# Mutating an antibody Fv against an ACT domain-containing protein

The target is an ACT domain-containing protein from a Rhodospirillaceae bacterium.

Target sequence: MSADFHRPQPSSGHNKPTTYDFVVYAEATPDVMPRVLDQFAKRSLVSTRWYSASVDGFAPQLQIDVRVSGVDEHQACHIARCLERLVHVQEVATARG

Starting Fv, numbered sequentially along each chain: VH: QVQLQQSGADLVRPGASVKLSCTASGFTITYKNIHWVKQRPEQGLEWIGRINTRNGETKYAPKFQDKATLTADTSSNTAYLQLSSLTSEDTAVYYCGRGFGASSWGQGTTLTVSS VL: DIVMTQSQKLMSTSVGDRVSITCKASQIVSDQVAWYQQKPGQSPKPLIYLANRQLTGVPDRFTGSGSGTDFTLTINNVQSDDLADYFCLQFYRPPLTFGAGTKLELK

Co-folded model of the target and the binder:
Amino acid sequence: MSADFHRPQPSSGHNKPTTYDFVVYAEATPDVMPRVLDQFAKRSLVSTRWYSASVDGFAPQLQIDVRVSGVDEHQACHIARCLERLVHVQEVATARG
Amino acid sequence: QVQLQQSGADLVRPGASVKLSCTASGFTITYKNIHWVKQRPEQGLEWIGRINTRNGETKYAPKFQDKATLTADTSSNTAYLQLSSLTSEDTAVYYCGRGFGASSWGQGTTLTVSS
Amino acid sequence: DIVMTQSQKLMSTSVGDRVSITCKASQIVSDQVAWYQQKPGQSPKPLIYLANRQLTGVPDRFTGSGSGTDFTLTINNVQSDDLADYFCLQFYRPPLTFGAGTKLELK
Repeated sequence: MSADFHRPQPSSGHNKPTTYDFVVYAEATPDVMPRVLDQFAKRSLVSTRWYSASVDGFAPQLQIDVRVSGVDEHQACHIARCLERLVHVQEVATARG
Repeated sequence: QVQLQQSGADLVRPGASVKLSCTASGFTITYKNIHWVKQRPEQGLEWIGRINTRNGETKYAPKFQDKATLTADTSSNTAYLQLSSLTSEDTAVYYCGRGFGASSWGQGTTLTVSS
Repeated sequence: DIVMTQSQKLMSTSVGDRVSITCKASQIVSDQVAWYQQKPGQSPKPLIYLANRQLTGVPDRFTGSGSGTDFTLTINNVQSDDLADYFCLQFYRPPLTFGAGTKLELK
């Protein structure tokens, strides 16, 4: 196969990350985890790490932490906006992995 | 693109009440937690409380329990902070923000309580 | 209430230096700590989430560390644009509480 396609890579530096953590706080309902993970699956993204845990607070909440590689910051911000629109999702933080 | 736009500066007399607004653009406040924070000159930040706009549930810091009332109107995409029985101690900048710790804050509203 | 203590109120530095700003919680707060930058006349801007996660749009020279009760924000290769107030926040248990802040200035 020809290698004519330009792959995303660190441009002029070696410190531009392509790994992002999505930290999602959501109400603890049975369907929120599948809905969150579907946002990555439907984009053909395989998380390299994820976990969830109940967190202390005003009411039961889930912290859902998903690490994804192979996306740039624009894609990461877009995914974050889509996650924020999900029912029961209250906050999304996007961080470099 | 995504913003919380707060109402303009306000000058009020002691004893009065005031209602500060925080309007979202680029997202809906429905199903979000909206937090309010007070900042006085030369002082740190103080968390007032939050409202969960899904069900109207509120939580207040004990210091603000009898001072602040948080409400929201999802049809206008706006959250409100009402402060009652105003004193000079209420002179401050008030911020709204969504979520815990990671989200953007509004630009702040300066409230001046002056006799 | 959980008290967040920033023992240094003012720190003087030079461009290019490495600065560490500390924050100590009066109780264990796990990793539920955030760091904010605030410049005069502006609202606080988030830098670090969950103690050590650098938020998108934040320069790489800002790093966070710590867990439990002791937390540090480190600024490597300080730039003039970094002169600001820096606050920690715990969001482990209500009421949410902030440190009193550390002002970073040039020598």

All structures and outcomes here are computed predictions, untested by experiment.

## Trial 1: VL L50S + Y92F

How do serine in CDR-L2 and phenylalanine in CDR-L3 affect the starting design?

Result: The pair is predicted to diminish binding and is dropped. VL Leu50 rests against target Val23, whereas serine hydrogen-bonds to target Tyr25. VL Tyr92 grazes target Asp56, while phenylalanine meets target Gly57 and makes a backbone hydrogen bond with target Phe58. Lost nonpolar contact may outweigh these gains, but neither mutation is tested alone.

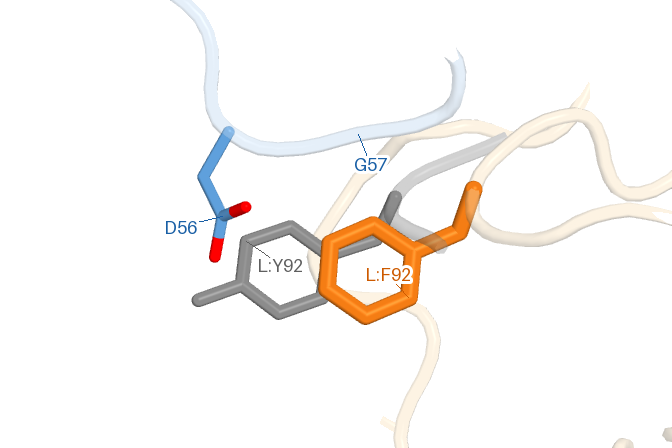
VL Y92F near target Asp56 and Gly57, with the old side chain gray, the new one orange and target residues blue. Only one of the repeated predictions is pictured each time, with dashes for its possible hydrogen bonds; a bond that most other predictions lack is treated as absent in the text.

## Trial 2: VL Y49V + T56S

What happens when two VL side chains shrink?

Result: Predicted binding is about the same, so the starting design remains the working design. Valine loses VL Tyr49's contacts with target Val23 and Tyr25 and only brushes target Ala93. VL Ser56 keeps threonine's backbone bond to target Thr94 and gives up packing on target Tyr20 and Ala95, but hydrogen-bonds to target Glu73, which may partly compensate.

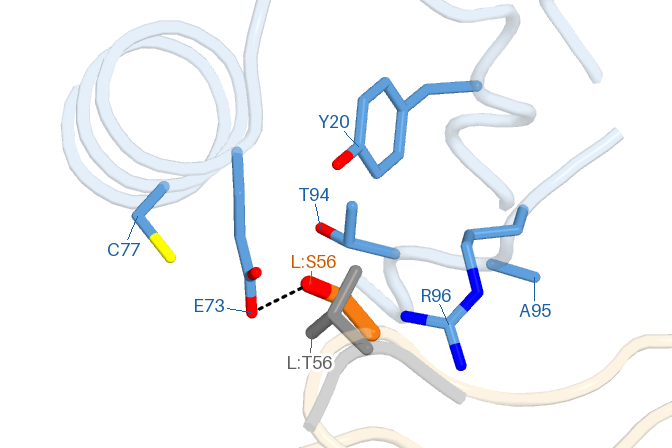
VL T56S beside target Tyr20, Glu73 and Thr94.

## Trial 3: VL Q54L

What does leucine do in place of this CDR-L2 glutamine?

Result: The calculation is indifferent, and glutamine stays. Leucine loses the side-chain hydrogen bond and packing with target Arg96 but preserves the bond between their backbones, which may be the part that matters.

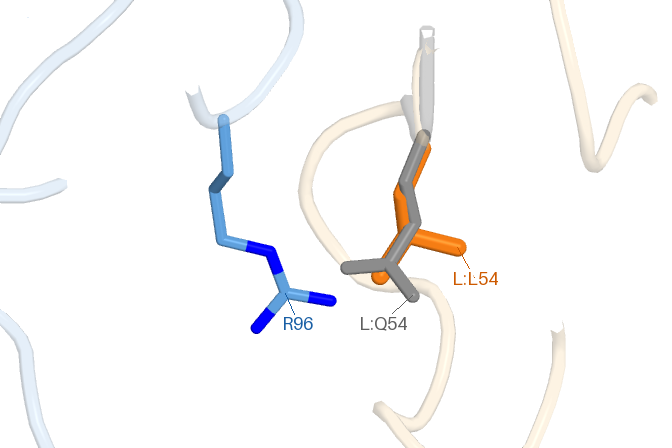
VL Q54L next to target Arg96.

## Trial 4: VH N33L

How does a nonpolar residue of similar size fare in CDR-H1?

Result: This mutation is predicted to boost binding and joins the working design. VH Asn33 hydrogen-bonds to target Gln90; leucine instead lies against both Gln90 and target Phe58. Covering an exposed aromatic ring is plausibly worth more than a polar bond that water can replace.

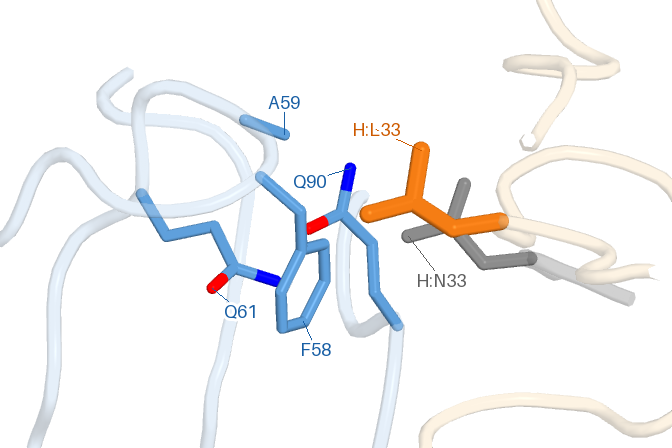
VH N33L among target Phe58, Ala59, Gln61 and Gln90.

## Trial 5: VL L55S

What follows from putting a small polar residue at VL position 55?

Result: Predicted binding falls sharply, and leucine is retained. VL Leu55 only skims target Ala93 through Arg96, and serine only skims Thr94, so direct contacts explain little. However, VL Tyr49 loses its packing on target Tyr25, and VL Thr56 on target Tyr20. Leucine may hold these neighbors in position.

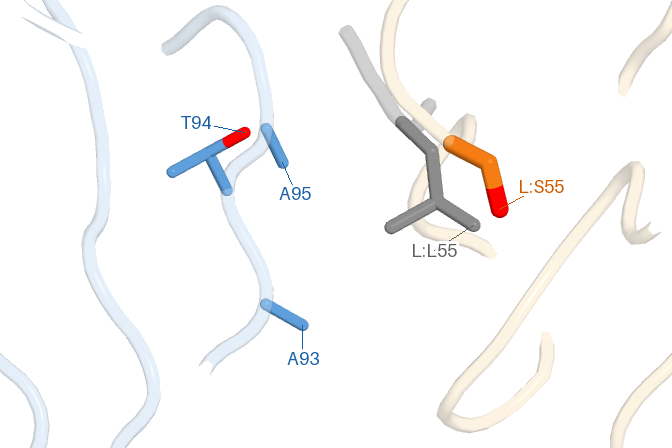
VL L55S alongside target Ala93, Thr94 and Ala95.

## Trial 6: VL L50Y

How does an aromatic ring compare with leucine at VL position 50?

Result: The variant is a much poorer predicted binder and is discarded. Tyrosine leaves target Val23 to touch and hydrogen-bond with target Gln63, while VL Gln54 loses its side-chain bond to target Arg96. Serine in trial 1 also gave up Val23, suggesting that this nonpolar spot suits leucine.

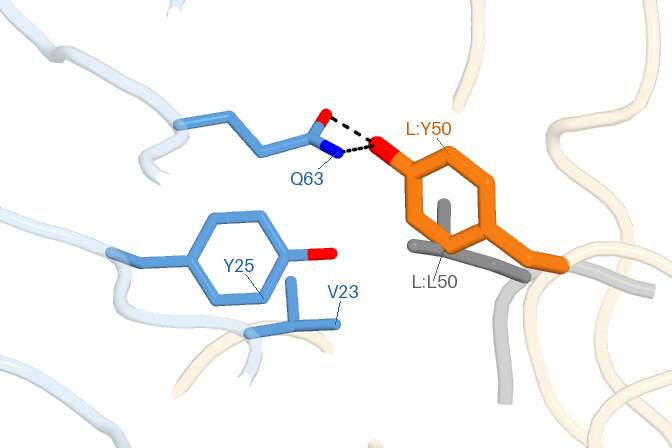
VL L50Y with target Val23, Tyr25 and Gln63.

## Trial 7: VH A102N + VL T56L

What if CDR-H3 gains an amide while CDR-L2 gains a leucine?

Result: The calculation favors the pair, and both enter the working design. VH Ala102 touches target Ala93 and makes a backbone bond to target Glu91. Asparagine gives up that bond but lies along Ala93 and Thr94, hydrogen-bonding to the latter's backbone. VL Leu56 keeps threonine's contacts with target Tyr20, Glu73 and Thr94 and also reaches Cys77 in the target helix. An amide suits exposed strand backbone and leucine suits a partly nonpolar patch, so either could contribute.

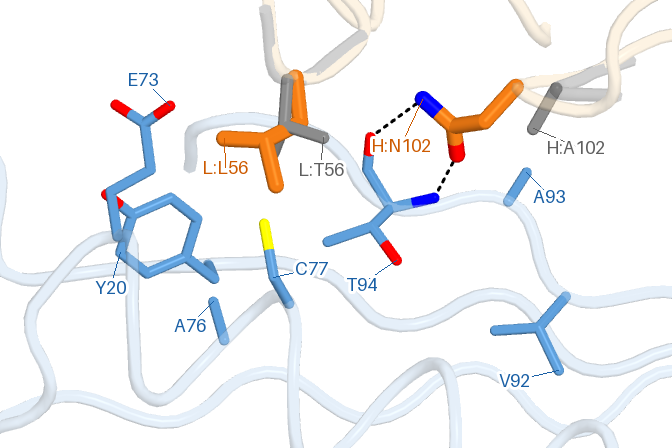
VH A102N + VL T56L near target Tyr20, Glu73, Cys77, Ala93 and Thr94.

## Trial 8: VH G99K + VL Y92R

What is the effect of adding a positive charge to each CDR3?

Result: Together they are predicted to diminish binding, and neither is kept. VH Gly99 hardly meets target Glu91, whereas lysine bonds to it through its backbone. VL Arg92 replaces tyrosine's faint contact with target Gly57 with a salt bridge to target Asp56. Yet VH Leu33, His35 and Trp47 all lose contact with target Phe58, possibly the greater cost.

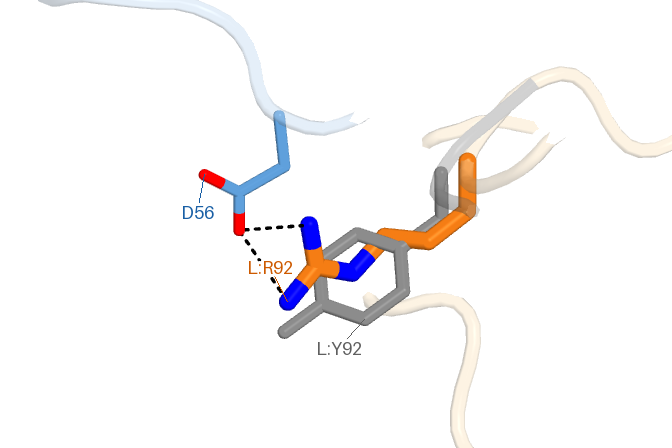
VL Y92R beside target Asp56.

## Trial 9: VH G99R + VL L96K

How does the working design respond to arginine in CDR-H3 and lysine in CDR-L3?

Result: The calculation strongly disfavors them, so both are dropped. Unlike glycine, VH Arg99 forms a salt bridge with target Glu91. VL Lys96 touches target Phe58 as leucine does, but brings a charge into nonpolar surroundings, and VH Leu33 and His35 lose the ring. Either mutation might disturb this pocket.

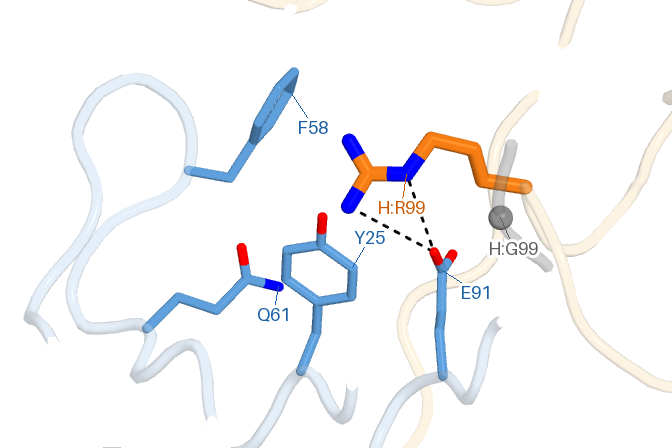
VH G99R among target Tyr25, Phe58, Gln61 and Glu91.

## Trial 10: VH R50T + G99N

What do neutral polar residues do at these two VH positions?

Result: This is a poorer predicted binder, and the working design stands. Threonine still touches target Phe58 but loses VH Arg50's bond to its backbone and contact with target Ala59. VH Asn99 presses on target Glu91, while VH His35 and Phe100 lose Phe58. Every replacement of VH Gly99 coincides with lost packing on that ring, hinting that a side chain crowds the site, though none is tested alone.

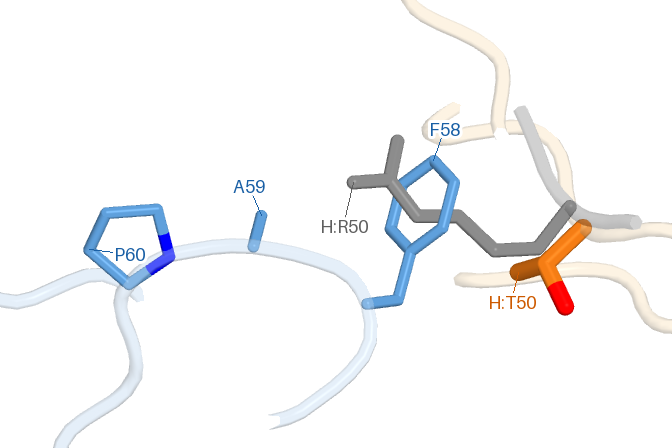
VH R50T near target Phe58, Ala59 and Pro60.

## Trial 11: VH K59Q + N102W

What comes of removing a charge and enlarging a CDR-H3 residue?

Result: Predicted binding diminishes, and the pair is set aside. VH Lys59 lies against target Phe58, which glutamine scarcely reaches. Tryptophan loses VH Asn102's contacts with target Ala93 and Thr94 and only grazes Glu91. It may be too bulky to sit along the strand, although the pocket around Phe58 also loses contacts.

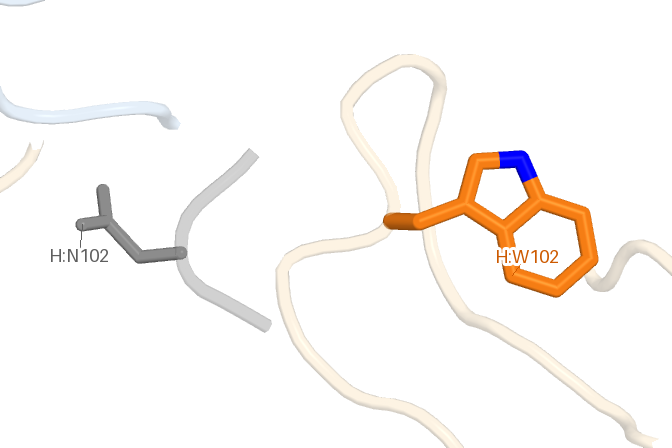
VH N102W with the old binder laid onto the new pose and no target residue close enough to draw.

## Trial 12: VH R98S + VL Y49W

How do a shorter CDR-H3 side chain and a larger framework ring combine?

Result: They give a better predicted binder, which becomes the working design. Serine forfeits VH Arg98's salt bridge to target Glu84. VL Trp49 keeps tyrosine's contacts with target Tyr25 and Ala93 and extends to Val23 and Phe58, although VH Trp47, Arg50 and Lys59 stop packing on Phe58. VH Asn102 gains hydrogen bonds to target Val92. The broader ring may cover the sheet better, or serine may give CDR-H3 room to settle; their shares are unknown.

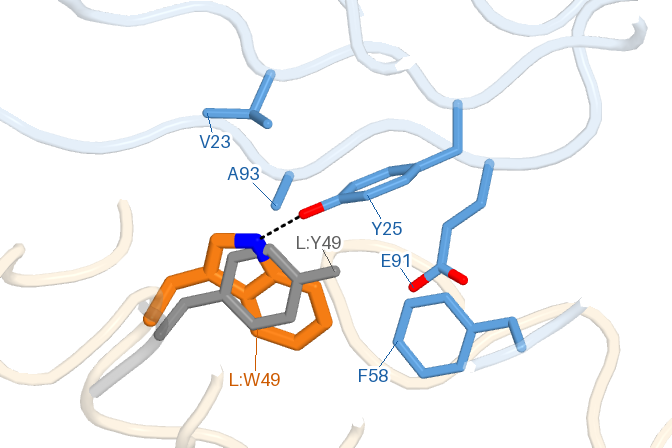
VL Y49W with target Val23, Tyr25, Phe58 and Ala93.

## Trial 13: VH F100H + VL F91Y

What happens when two phenylalanines become more polar?

Result: The combination is disfavored by the calculation and is not kept. VH Phe100 touches target Phe58 and makes a backbone bond to Glu91, whereas histidine hydrogen-bonds to target Glu84 instead. VL Tyr91 touches Phe58 as phenylalanine does. VH Gly101 and Asn102 lose bonds to target Glu91 and Val92, suggesting that CDR-H3 shifts along the strand.

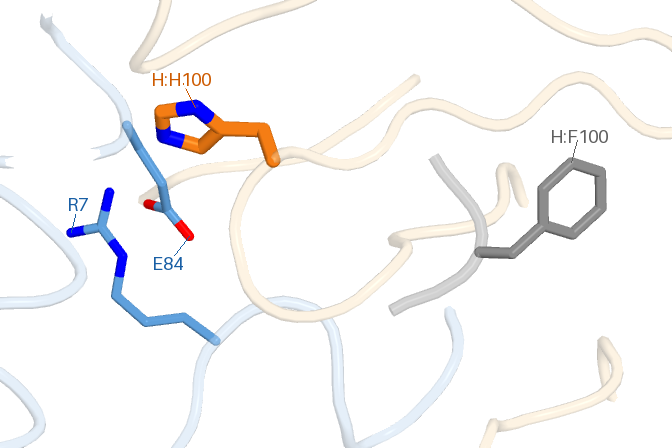
VH F100H near target Arg7 and Glu84, with the old binder laid onto the new pose.

## Trial 14: VH Y31H

How does a smaller ring fare in CDR-H1?

Result: Predicted binding hardly changes, and tyrosine stays. VH Tyr31 leans on target Val87 and His88, while histidine only brushes that loop. This contact appears to contribute little.

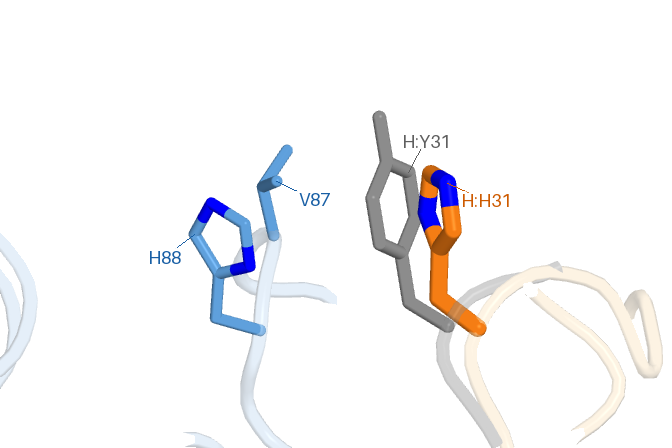
VH Y31H beside target Val87 and His88.

## Trial 15: VL L56I

What difference does side-chain branching make at VL position 56?

Result: The calculation has no clear preference, so leucine remains. Isoleucine touches the same target residues, Tyr20, Glu73, Cys77 and Thr94, and keeps the backbone bond to Thr94. The patch seems to accept either shape.

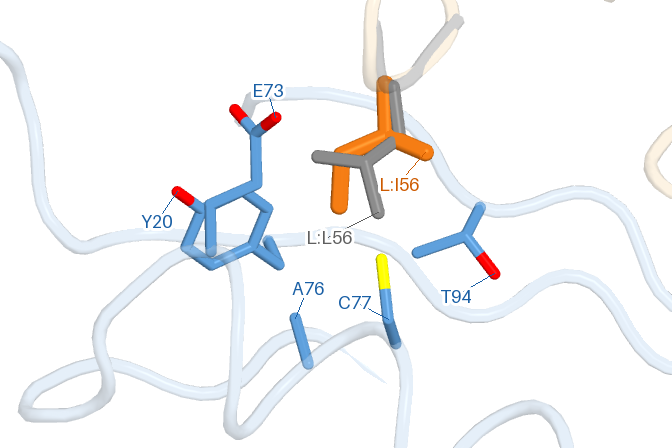
VL L56I among target Tyr20, Glu73, Cys77 and Thr94.

## Trial 16: VH G101K + N102M

What do two long, flexible side chains do in CDR-H3?

Result: They are predicted to diminish binding and are dropped. VH Lys101 keeps glycine's backbone bond to target Glu91 and adds packing on Glu91 and Ala93. Methionine loses VH Asn102's hydrogen bonds to target Glu84, Val92 and Thr94, and VL Trp49 loses target Val23 and Phe58. As in trial 11, losing the amide is a plausible cause, though not an isolated one.

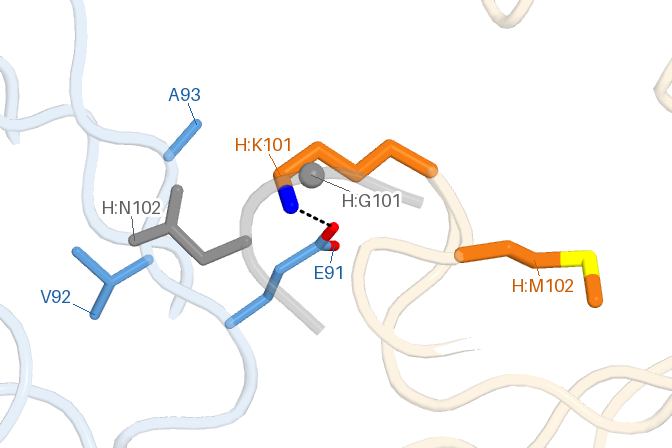
VH G101K + N102M near target Glu91, Val92 and Ala93, with the old binder laid onto the new pose.

## The final design

The best design, from trial 12, carries VH N33L + R98S + A102N and VL Y49W + T56L. It is a far better predicted binder than the start, with a confidently modelled interface.

Final sequence: VH: QVQLQQSGADLVRPGASVKLSCTASGFTITYKLIHWVKQRPEQGLEWIGRINTRNGETKYAPKFQDKATLTADTSSNTAYLQLSSLTSEDTAVYYCGSGFGNSSWGQGTTLTVSS VL: DIVMTQSQKLMSTSVGDRVSITCKASQIVSDQVAWYQQKPGQSPKPLIWLANRQLLGVPDRFTGSGSGTDFTLTINNVQSDDLADYFCLQFYRPPLTFGAGTKLELK

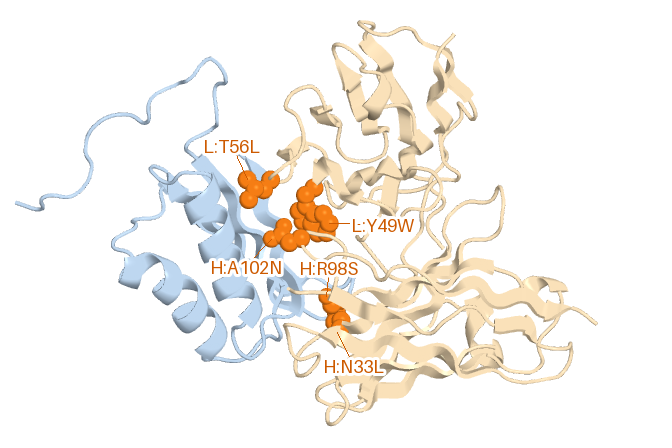
The final complex, with the target pale blue, the binder pale orange and side chains that differ from the start as orange spheres.

## What this target wants

The predictions favor a largely nonpolar pocket around target Phe58, formed by VH Leu33, His35 and Phe100 and VL Trp49, Phe91 and Leu96, with VH Arg50 bonding to the target backbone. Along the target strand from Glu91 to Arg96, they favor backbone hydrogen bonds and the small amide of VH Asn102. They also favor leucine at VL 50 against target Val23, leucine at VL 55, and leucine or isoleucine at VL 56 near target Tyr20 and Cys77.

Salt bridges from VH Arg54 to target Glu27, VL Arg53 to target Asp21 and Asp65, and VL Asp60 to target Arg96 persist, but their value is untested. VH 31 and VL 54 tolerate the replacements tried.

The calculation most clearly disfavors serine at VL 55 and tyrosine at VL 50. Paired mutations also argue against replacing VH Gly99, enlarging VH Asn102, or gaining a salt bridge at the expense of packing around target Phe58.